# Substitutions in a nanobody directed at lumazine synthase

A lone arginine supplies the only positive charge in a glutamate-rich site on the target, 6,7-dimethyl-8-ribityllumazine synthase from Cupriavidus pinatubonensis. The site spans a helix, neighbouring strands and their loops, and also presents leucine and valine side chains.

Target sequence: MDHGFYPSNLDGEGLRIGIVQARFNEPVCAELLEACVAELEKLGVEGEDTLVVTVPGALEVPLALQKMAESGQFDALVALGAVVRGETYHFELVSNESGAGITRVGLDFNMPVANGILTVDTDEQAHARTREKGRDCARAAVEMANLVVALDSLRDQEDEEDEDDDE

Starting nanobody (VHH) sequence: EVQLVESGGGLVQPGGSLRLSCAASGFTFSDFYMSWVRQAPGKGLEWIGVIFFSGTAFYNPSLKSLVTISRDNSKNTLYLQMNSLRAEDTATYYCARLQIVWLGHALTGTDIWGQGTTVTVSS

All structures and binding outcomes described here are computed predictions, not measurements. Numbering runs sequentially along each chain rather than following an antibody scheme, and CDR1, CDR2 and CDR3 are the binder's three recognition loops.

Design 1. The substitution F53->T replaces a CDR2 ring that rests against target Q21, R23, E26 and T54. With this change, the binder is predicted to bind less readily than the starting design, which remains the running best. The variant cannot be placed on the target with confidence. Threonine is probably too small to cover the surface that the ring occupies.

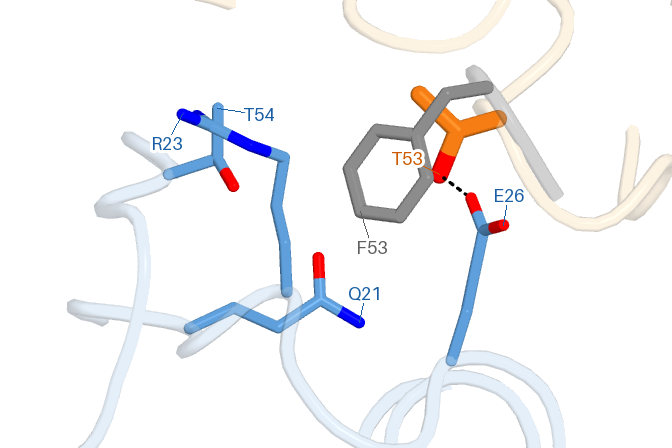
F53->T near target Q21, R23, E26 and T54, with the old side chain in gray, the new one in orange and target residues in blue. Each close-up shows one of several predicted models, with close polar atoms joined by dashes; only those that persist from model to model count as bonds in the text.

Design 2. W102->S/L103->K/H105->N alters CDR3. Binder W102 lies against target residues 48 to 51 and F74, while H105 grazes target E48. Binder L103 contacts target V37, G47, T50 and V52, with backbone hydrogen bonds to G47 and T50. Following these substitutions, the modelled complex is less stable, and they are dropped. No reliable pose emerges. Losing two large hydrophobic side chains is a plausible cause, although their effects cannot be separated.

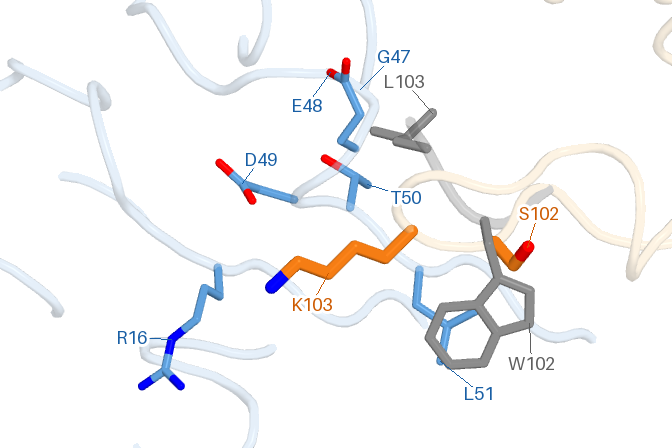
L103->K and W102->S near target G47, E48, T50 and L51, with the old binder laid onto the new pose.

Design 3. F52->D/I100->A replaces a CDR2 ring that contacts target L33 and V52 and a CDR3 side chain that contacts target L51 and V53. Once both are made, the binder is predicted to bind more tightly and becomes the running best. Binder D52 only brushes target A30, and A100 makes faint contact with target residues 51 to 53. These sparser contacts do not explain the gain.

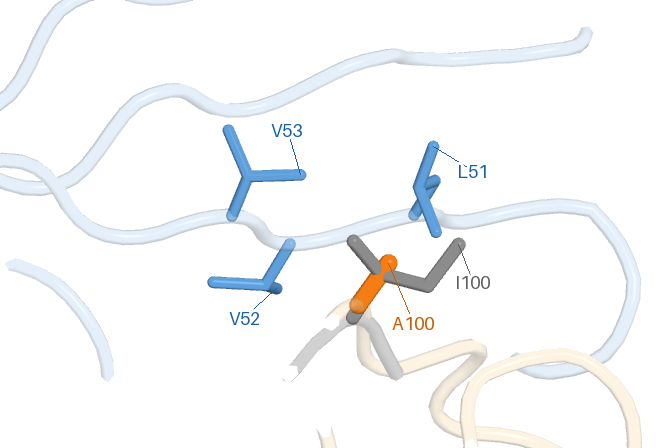
I100->A beside target L51, V52 and V53.

Design 4. F32->Y/Y33->F/F53->M/W102->R involves all three loops. In CDR1, F32 has no persistent contact, whereas Y33 hydrogen-bonds to target Q21 and lies against L33, V52 and T54. Binder F53 covers target Q21, R23 and E26, and W102 covers target residues 48 to 51 and F74. The variant performs far worse than the running best in the prediction and is discarded. Its placement is uncertain, and no single substitution can be blamed.

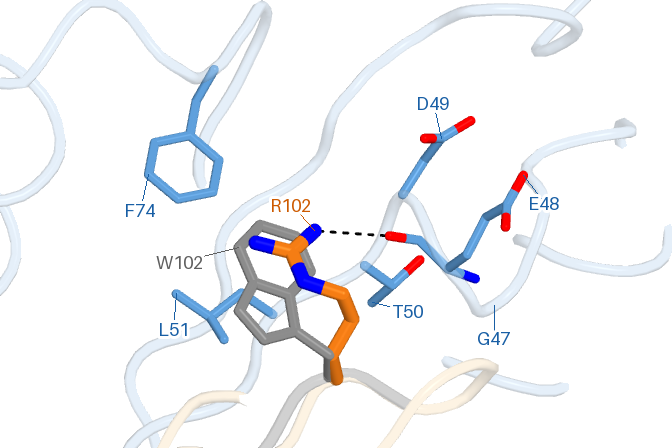
W102->R near target E48, D49, T50, L51 and F74.

Design 5. In S54->A/Q99->I/A100->M/W102->R, only W102 starts with substantial contacts, again to target residues 48 to 51 and F74. Binder S54 in CDR2 grazes target A30, A100 grazes the target strand, and Q99 in CDR3 has no steady partner. Carrying all four changes, the binder is expected to bind more readily and becomes the running best. M100 packs against target L51 and V53, while R102 contacts target E48 and L51 and hydrogen-bonds to the E48 backbone. A54 and I99 touch the target only lightly. Renewed strand packing and a positive charge near acidic residues may both contribute.

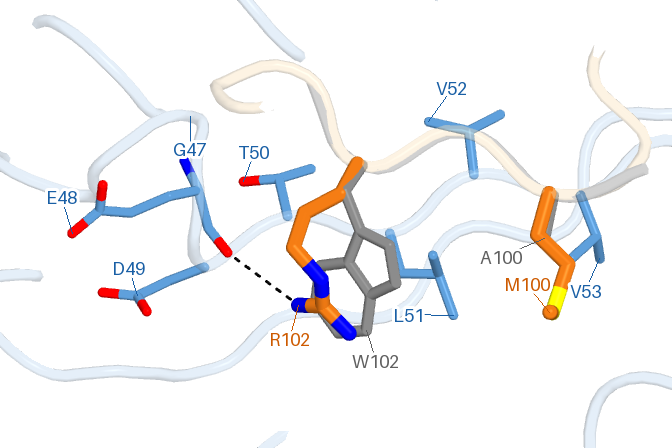
W102->R and A100->M along target residues G47 to V53.

Design 6. F58->Y adds a hydroxyl to a CDR2 ring lying on target L33 and V37. Following the substitution, the modelled complex is about equally stable, and F58 stays. Tyrosine keeps both contacts and hydrogen-bonds to the backbone of target E34, while binder R102 loses its packing on target E48. The new bond may merely repay the cost of taking the hydroxyl out of water.

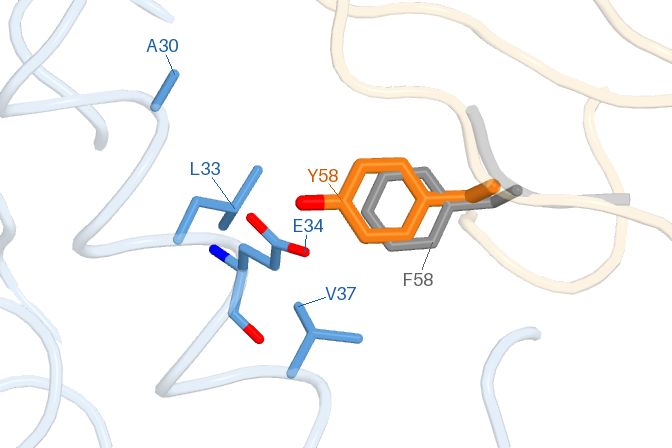
F58->Y beside target A30, L33, E34 and V37.

Design 7. Y33->F/F53->A/T56->Y/I99->L changes the tyrosine bonded to target Q21 and the ring covering target Q21, R23, E26 and T54. It also replaces T56 in CDR2, which rests on target E34, and I99, which skims target V53. With these in place, predicted binding is far looser, and the set is rejected. F33 lacks the hydrogen bond, A53 scarcely reaches target E26, Y56 contacts target A30, and L99 has no steady contact. Binder D31 also loses its salt bridge to target R23. Weakened contact around Q21 and R23 is a likely cause.

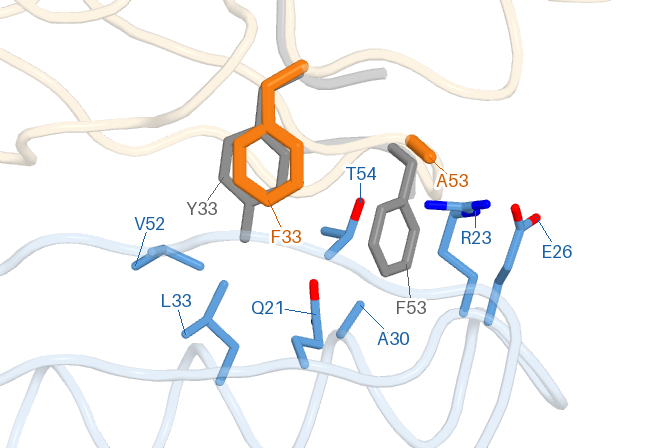
Y33->F and F53->A near target Q21, R23, E26, L33 and T54.

Design 8. Y33->F/F53->Q/F58->Y changes the same two rings near target Q21, along with the ring on target L33 and V37. The variant's computed performance is far below that of the running best, which stands. Q53 hydrogen-bonds to target Q21, but F33 cannot, and Y58 keeps only target V37. The salt bridge from binder D31 is lost again. Since F58->Y alone is neutral, suspicion falls on the other two substitutions.

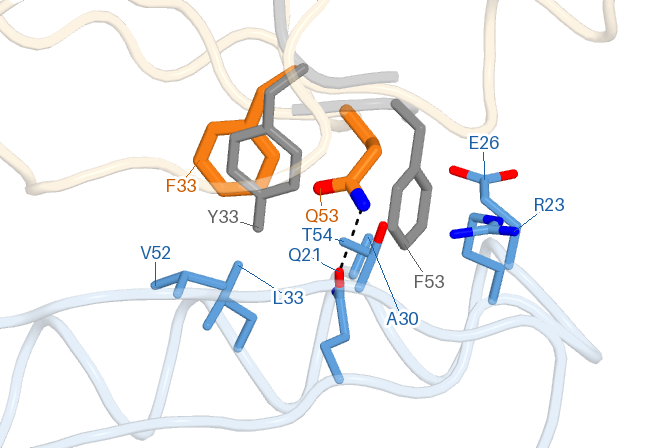
F53->Q and Y33->F near target Q21, R23, L33 and V52.

Design 9. D31->Y/F53->L/V101->F replaces the CDR1 aspartate paired with target R23, the ring that also contacts R23, and a CDR3 valine whose backbone bonds to that of target V52. So modified, the binder is predicted to bind far less readily and is set aside. No dependable pose is found. Loss of the charge pair, loss of the ring or crowding at the strand could each be responsible.

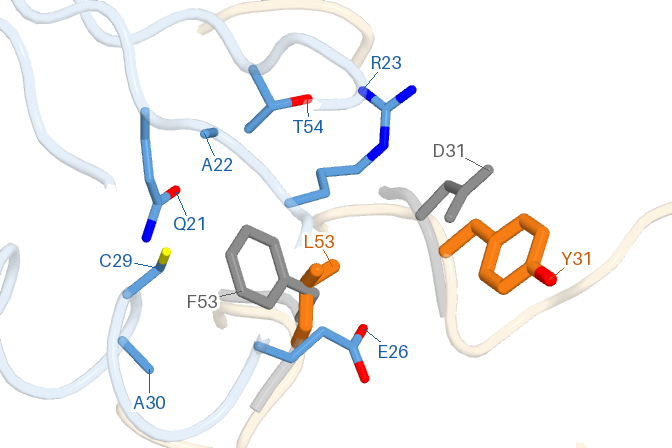
F53->L and D31->Y near target Q21, R23, E26 and T54.

Design 10. F32->Y/F53->Q alters one ring with no steady contact and another that spans target Q21, R23, E26 and T54. Following this pair, the modelled complex is far less stable, and neither substitution is kept. Y32 remains unengaged, Q53 only skims those four residues, and binder D31 loses its salt bridge. The contacts point to position 53 as the likelier cause.

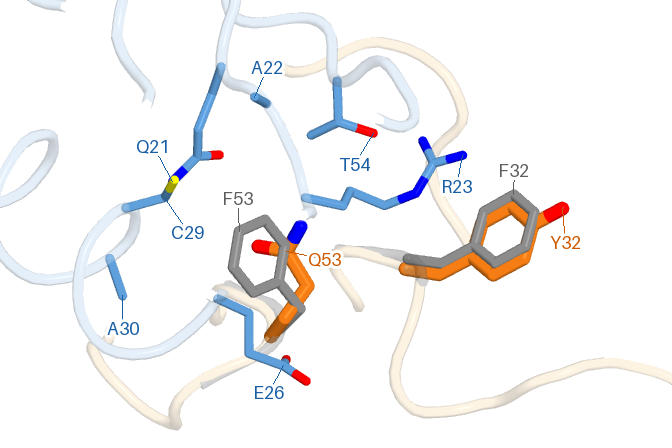
F53->Q and F32->Y near target Q21, R23, E26 and T54.

Design 11. F53->Q alone exchanges that same ring for a flexible amide. Once it is made, the binder is expected to bind far more loosely, so F53 stays. Q53 packs only against target E26, and binder D31 loses both its packing and its salt bridge with target R23. In this background, the ring appears both to cover the target and to help position CDR1.

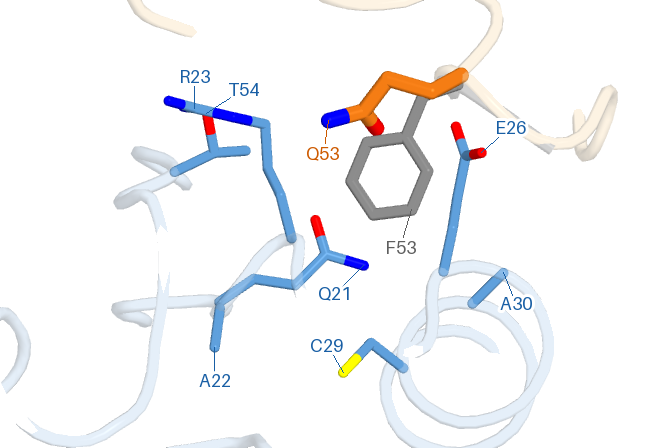
F53->Q near target Q21, R23, E26 and T54.

Design 12. Y33->F removes just the hydroxyl from a residue that hydrogen-bonds to target Q21 and rests on L33 and T54. The variant performs far worse than the running best in the prediction, and Y33 is retained. F33 keeps both packing contacts, but the hydrogen bond disappears and binder D31 disengages from target R23. The hydroxyl therefore seems to anchor CDR1, which may also bear on designs 4, 7 and 8.

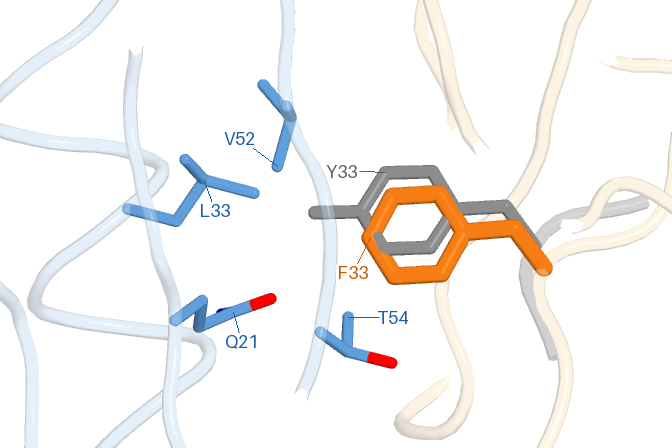
Y33->F among target Q21, L33, V52 and T54.

Design 13. D52->L/F53->Q/T56->R reworks CDR2, where D52 grazes target A30 and L33, F53 covers the patch around target Q21, and T56 contacts target E34. With all three changes, the binder is predicted to bind more readily and becomes the running best. L52 packs against target L33, and Q53 hydrogen-bonds to target Q21. R56 forms a salt bridge with target E41 and bonds through its backbone to target E34. Binder Y33 gains contact with target V52 and V53, although the D31 salt bridge is lost. Because F53->Q alone is strongly unfavorable, new helix contacts from L52, R56 or both probably make the ring dispensable.

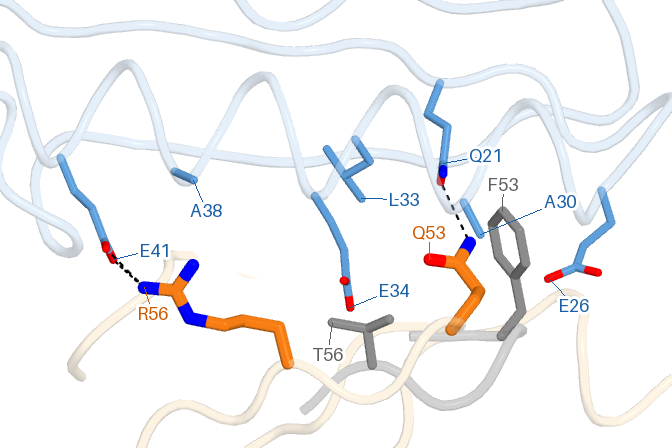
F53->Q and T56->R near target Q21, L33, E34, A38 and E41.

Design 14. R102->N shortens and neutralizes a CDR3 residue that now packs only against target E48. Following the substitution, the modelled complex is slightly more stable, and N102 is carried forward. It keeps that contact and hydrogen-bonds to the E48 backbone. Binder G104 regains a backbone bond to target G47, while L103 loses one to target E48. The smaller side chain may let the loop settle a little better.

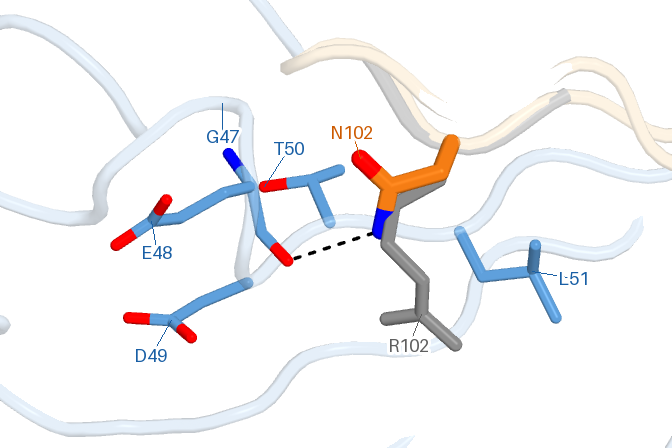
R102->N beside target residues G47 to L51.

Design 15. R56->L/I99->Y/N102->R replaces the arginine engaging target E34, A38 and E41 and the asparagine on target E48. It also changes I99, which by now packs against target T54 and shares a backbone hydrogen bond with it. The variant's computed performance is on par with the running best, which is retained. L56 loses the salt bridge but keeps the backbone bond to target E34 and reaches V37. Y99 keeps its backbone bond, and R102 makes the same contacts as N102. Hydrophobic packing may offset the lost charge pair.

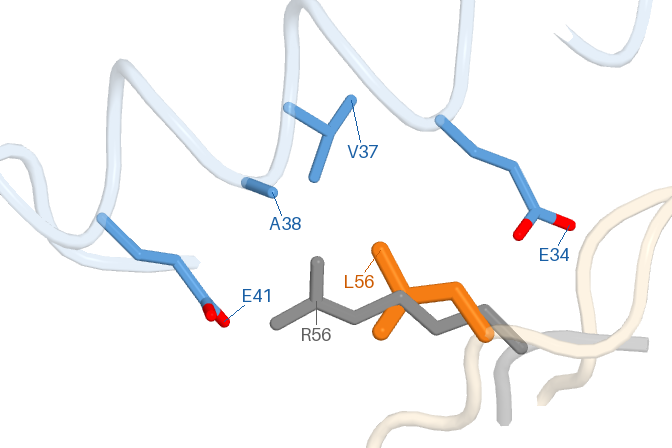
R56->L beside target E34, V37, A38 and E41.

Design 16. A54->R/V101->M enlarges an alanine lying against target A30 and E34 and the valine whose backbone pairs with target V52. Once both are introduced, predicted binding is far looser, and they are rejected. R54 nevertheless gains a salt bridge with target E31, and M101 keeps the backbone bond. Elsewhere, binder F32 loses contact with target R23, and R56 with target A38. The added bulk may shift the binder, but the contacts do not account for so large a decline.

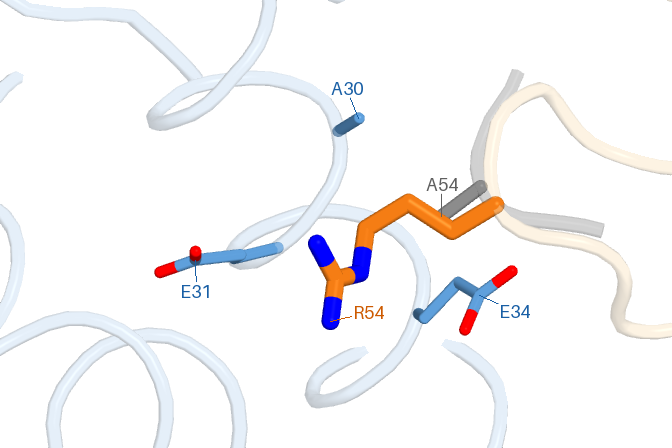
A54->R beside target A30, E31 and E34.

Design 17. I99->W/V101->W places tryptophans at the CDR3 positions whose backbones bond to target T54 and V52. This binder is expected to bind far less readily, and the running best is unchanged. No trustworthy pose is obtained. Two bulky rings may obstruct the close approach that backbone pairing requires, although neither is tested alone.

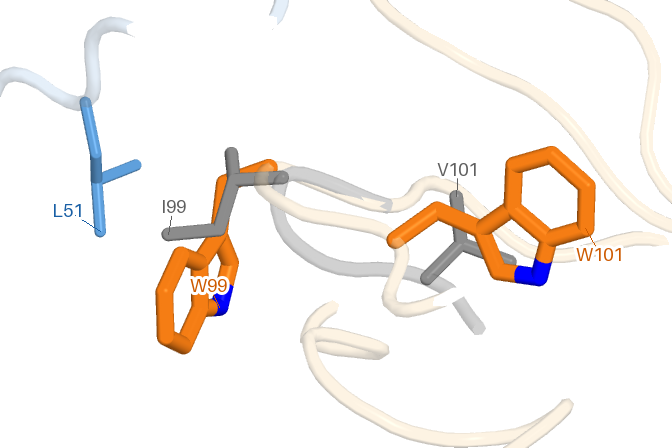
I99->W and V101->W near target L51, with the old binder laid onto the new pose.

Design 18. S30->K/Y33->N/G55->N/N102->T spans all three loops. Binder S30 skims target E26, and Y33 bonds to target Q21 while contacting L33 and residues 52 to 54. The backbone of binder G55 bonds to target E34, and N102 bonds to the backbone of target E48. Following these substitutions, the modelled complex is far less stable, and none is kept. K30 packs against target E26, but N33 makes only faint contacts, N55 has no steady partner, and T102 packs without the hydrogen bond. Loss of Y33 is a likely contributor, given design 12.

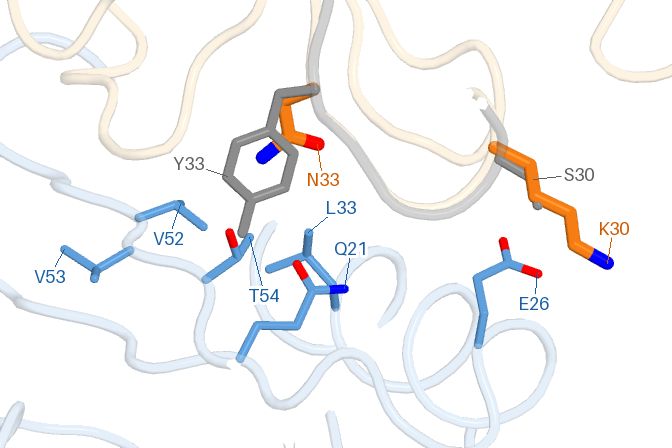
Y33->N and S30->K near target Q21, E26, L33, V52 and T54.

The best design overall is design 14, which accumulates the changes of designs 3, 5, 13 and 14. It differs from the start by F52->L/F53->Q/S54->A/T56->R/Q99->I/I100->M/W102->N and is predicted to bind far better, with a confidently modelled interface.

Final sequence: EVQLVESGGGLVQPGGSLRLSCAASGFTFSDFYMSWVRQAPGKGLEWIGVILQAGRAFYNPSLKSLVTISRDNSKNTLYLQMNSLRAEDTATYYCARLIMVNLGHALTGTDIWGQGTTVTVSS

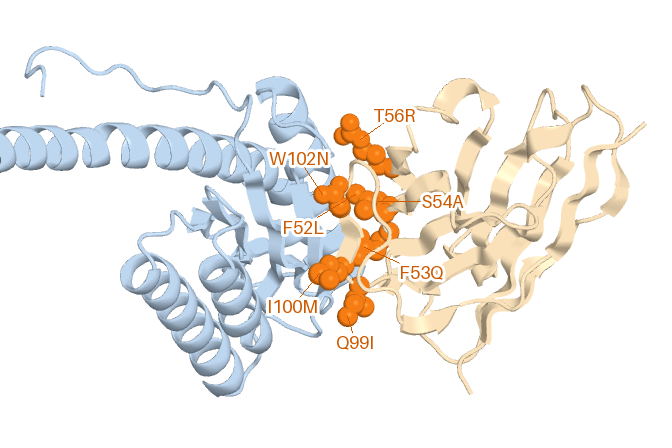
The whole final complex, with the target in pale blue, the binder in pale orange and side chains that differ from the start as orange spheres.

The predictions favor a binder whose CDR3 runs along the target strand and its adjoining loop. Backbone hydrogen bonds join binder positions 99, 101, 103 and 104 to target T54, V52, T50 and G47. The favored loop carries nonaromatic hydrophobic residues, I99, M100, V101 and L103, with M100 covering target L51 and V53 and L103 reaching target V37. Asparagine is slightly preferred to arginine at position 102. In CDR1, the clearest preference is tyrosine at position 33, with its ring on target L33 and the strand and its hydroxyl bonded to target Q21.

Against the target helix, the predictions favor a CDR2 with leucine at 52, small residues at 54 and 55 beside target E34, and phenylalanine or tyrosine at 58. Arginine at 56 reaches target E41, although a combination containing leucine there does as well. Position 53 favors phenylalanine, with glutamine accepted only alongside L52 and R56. The changes to avoid are removing the Y33 hydroxyl and replacing F53 without that support. On the weaker evidence of combined substitutions, the predictions also disfavor larger side chains at 101, arginine at 54 and lysine at 103.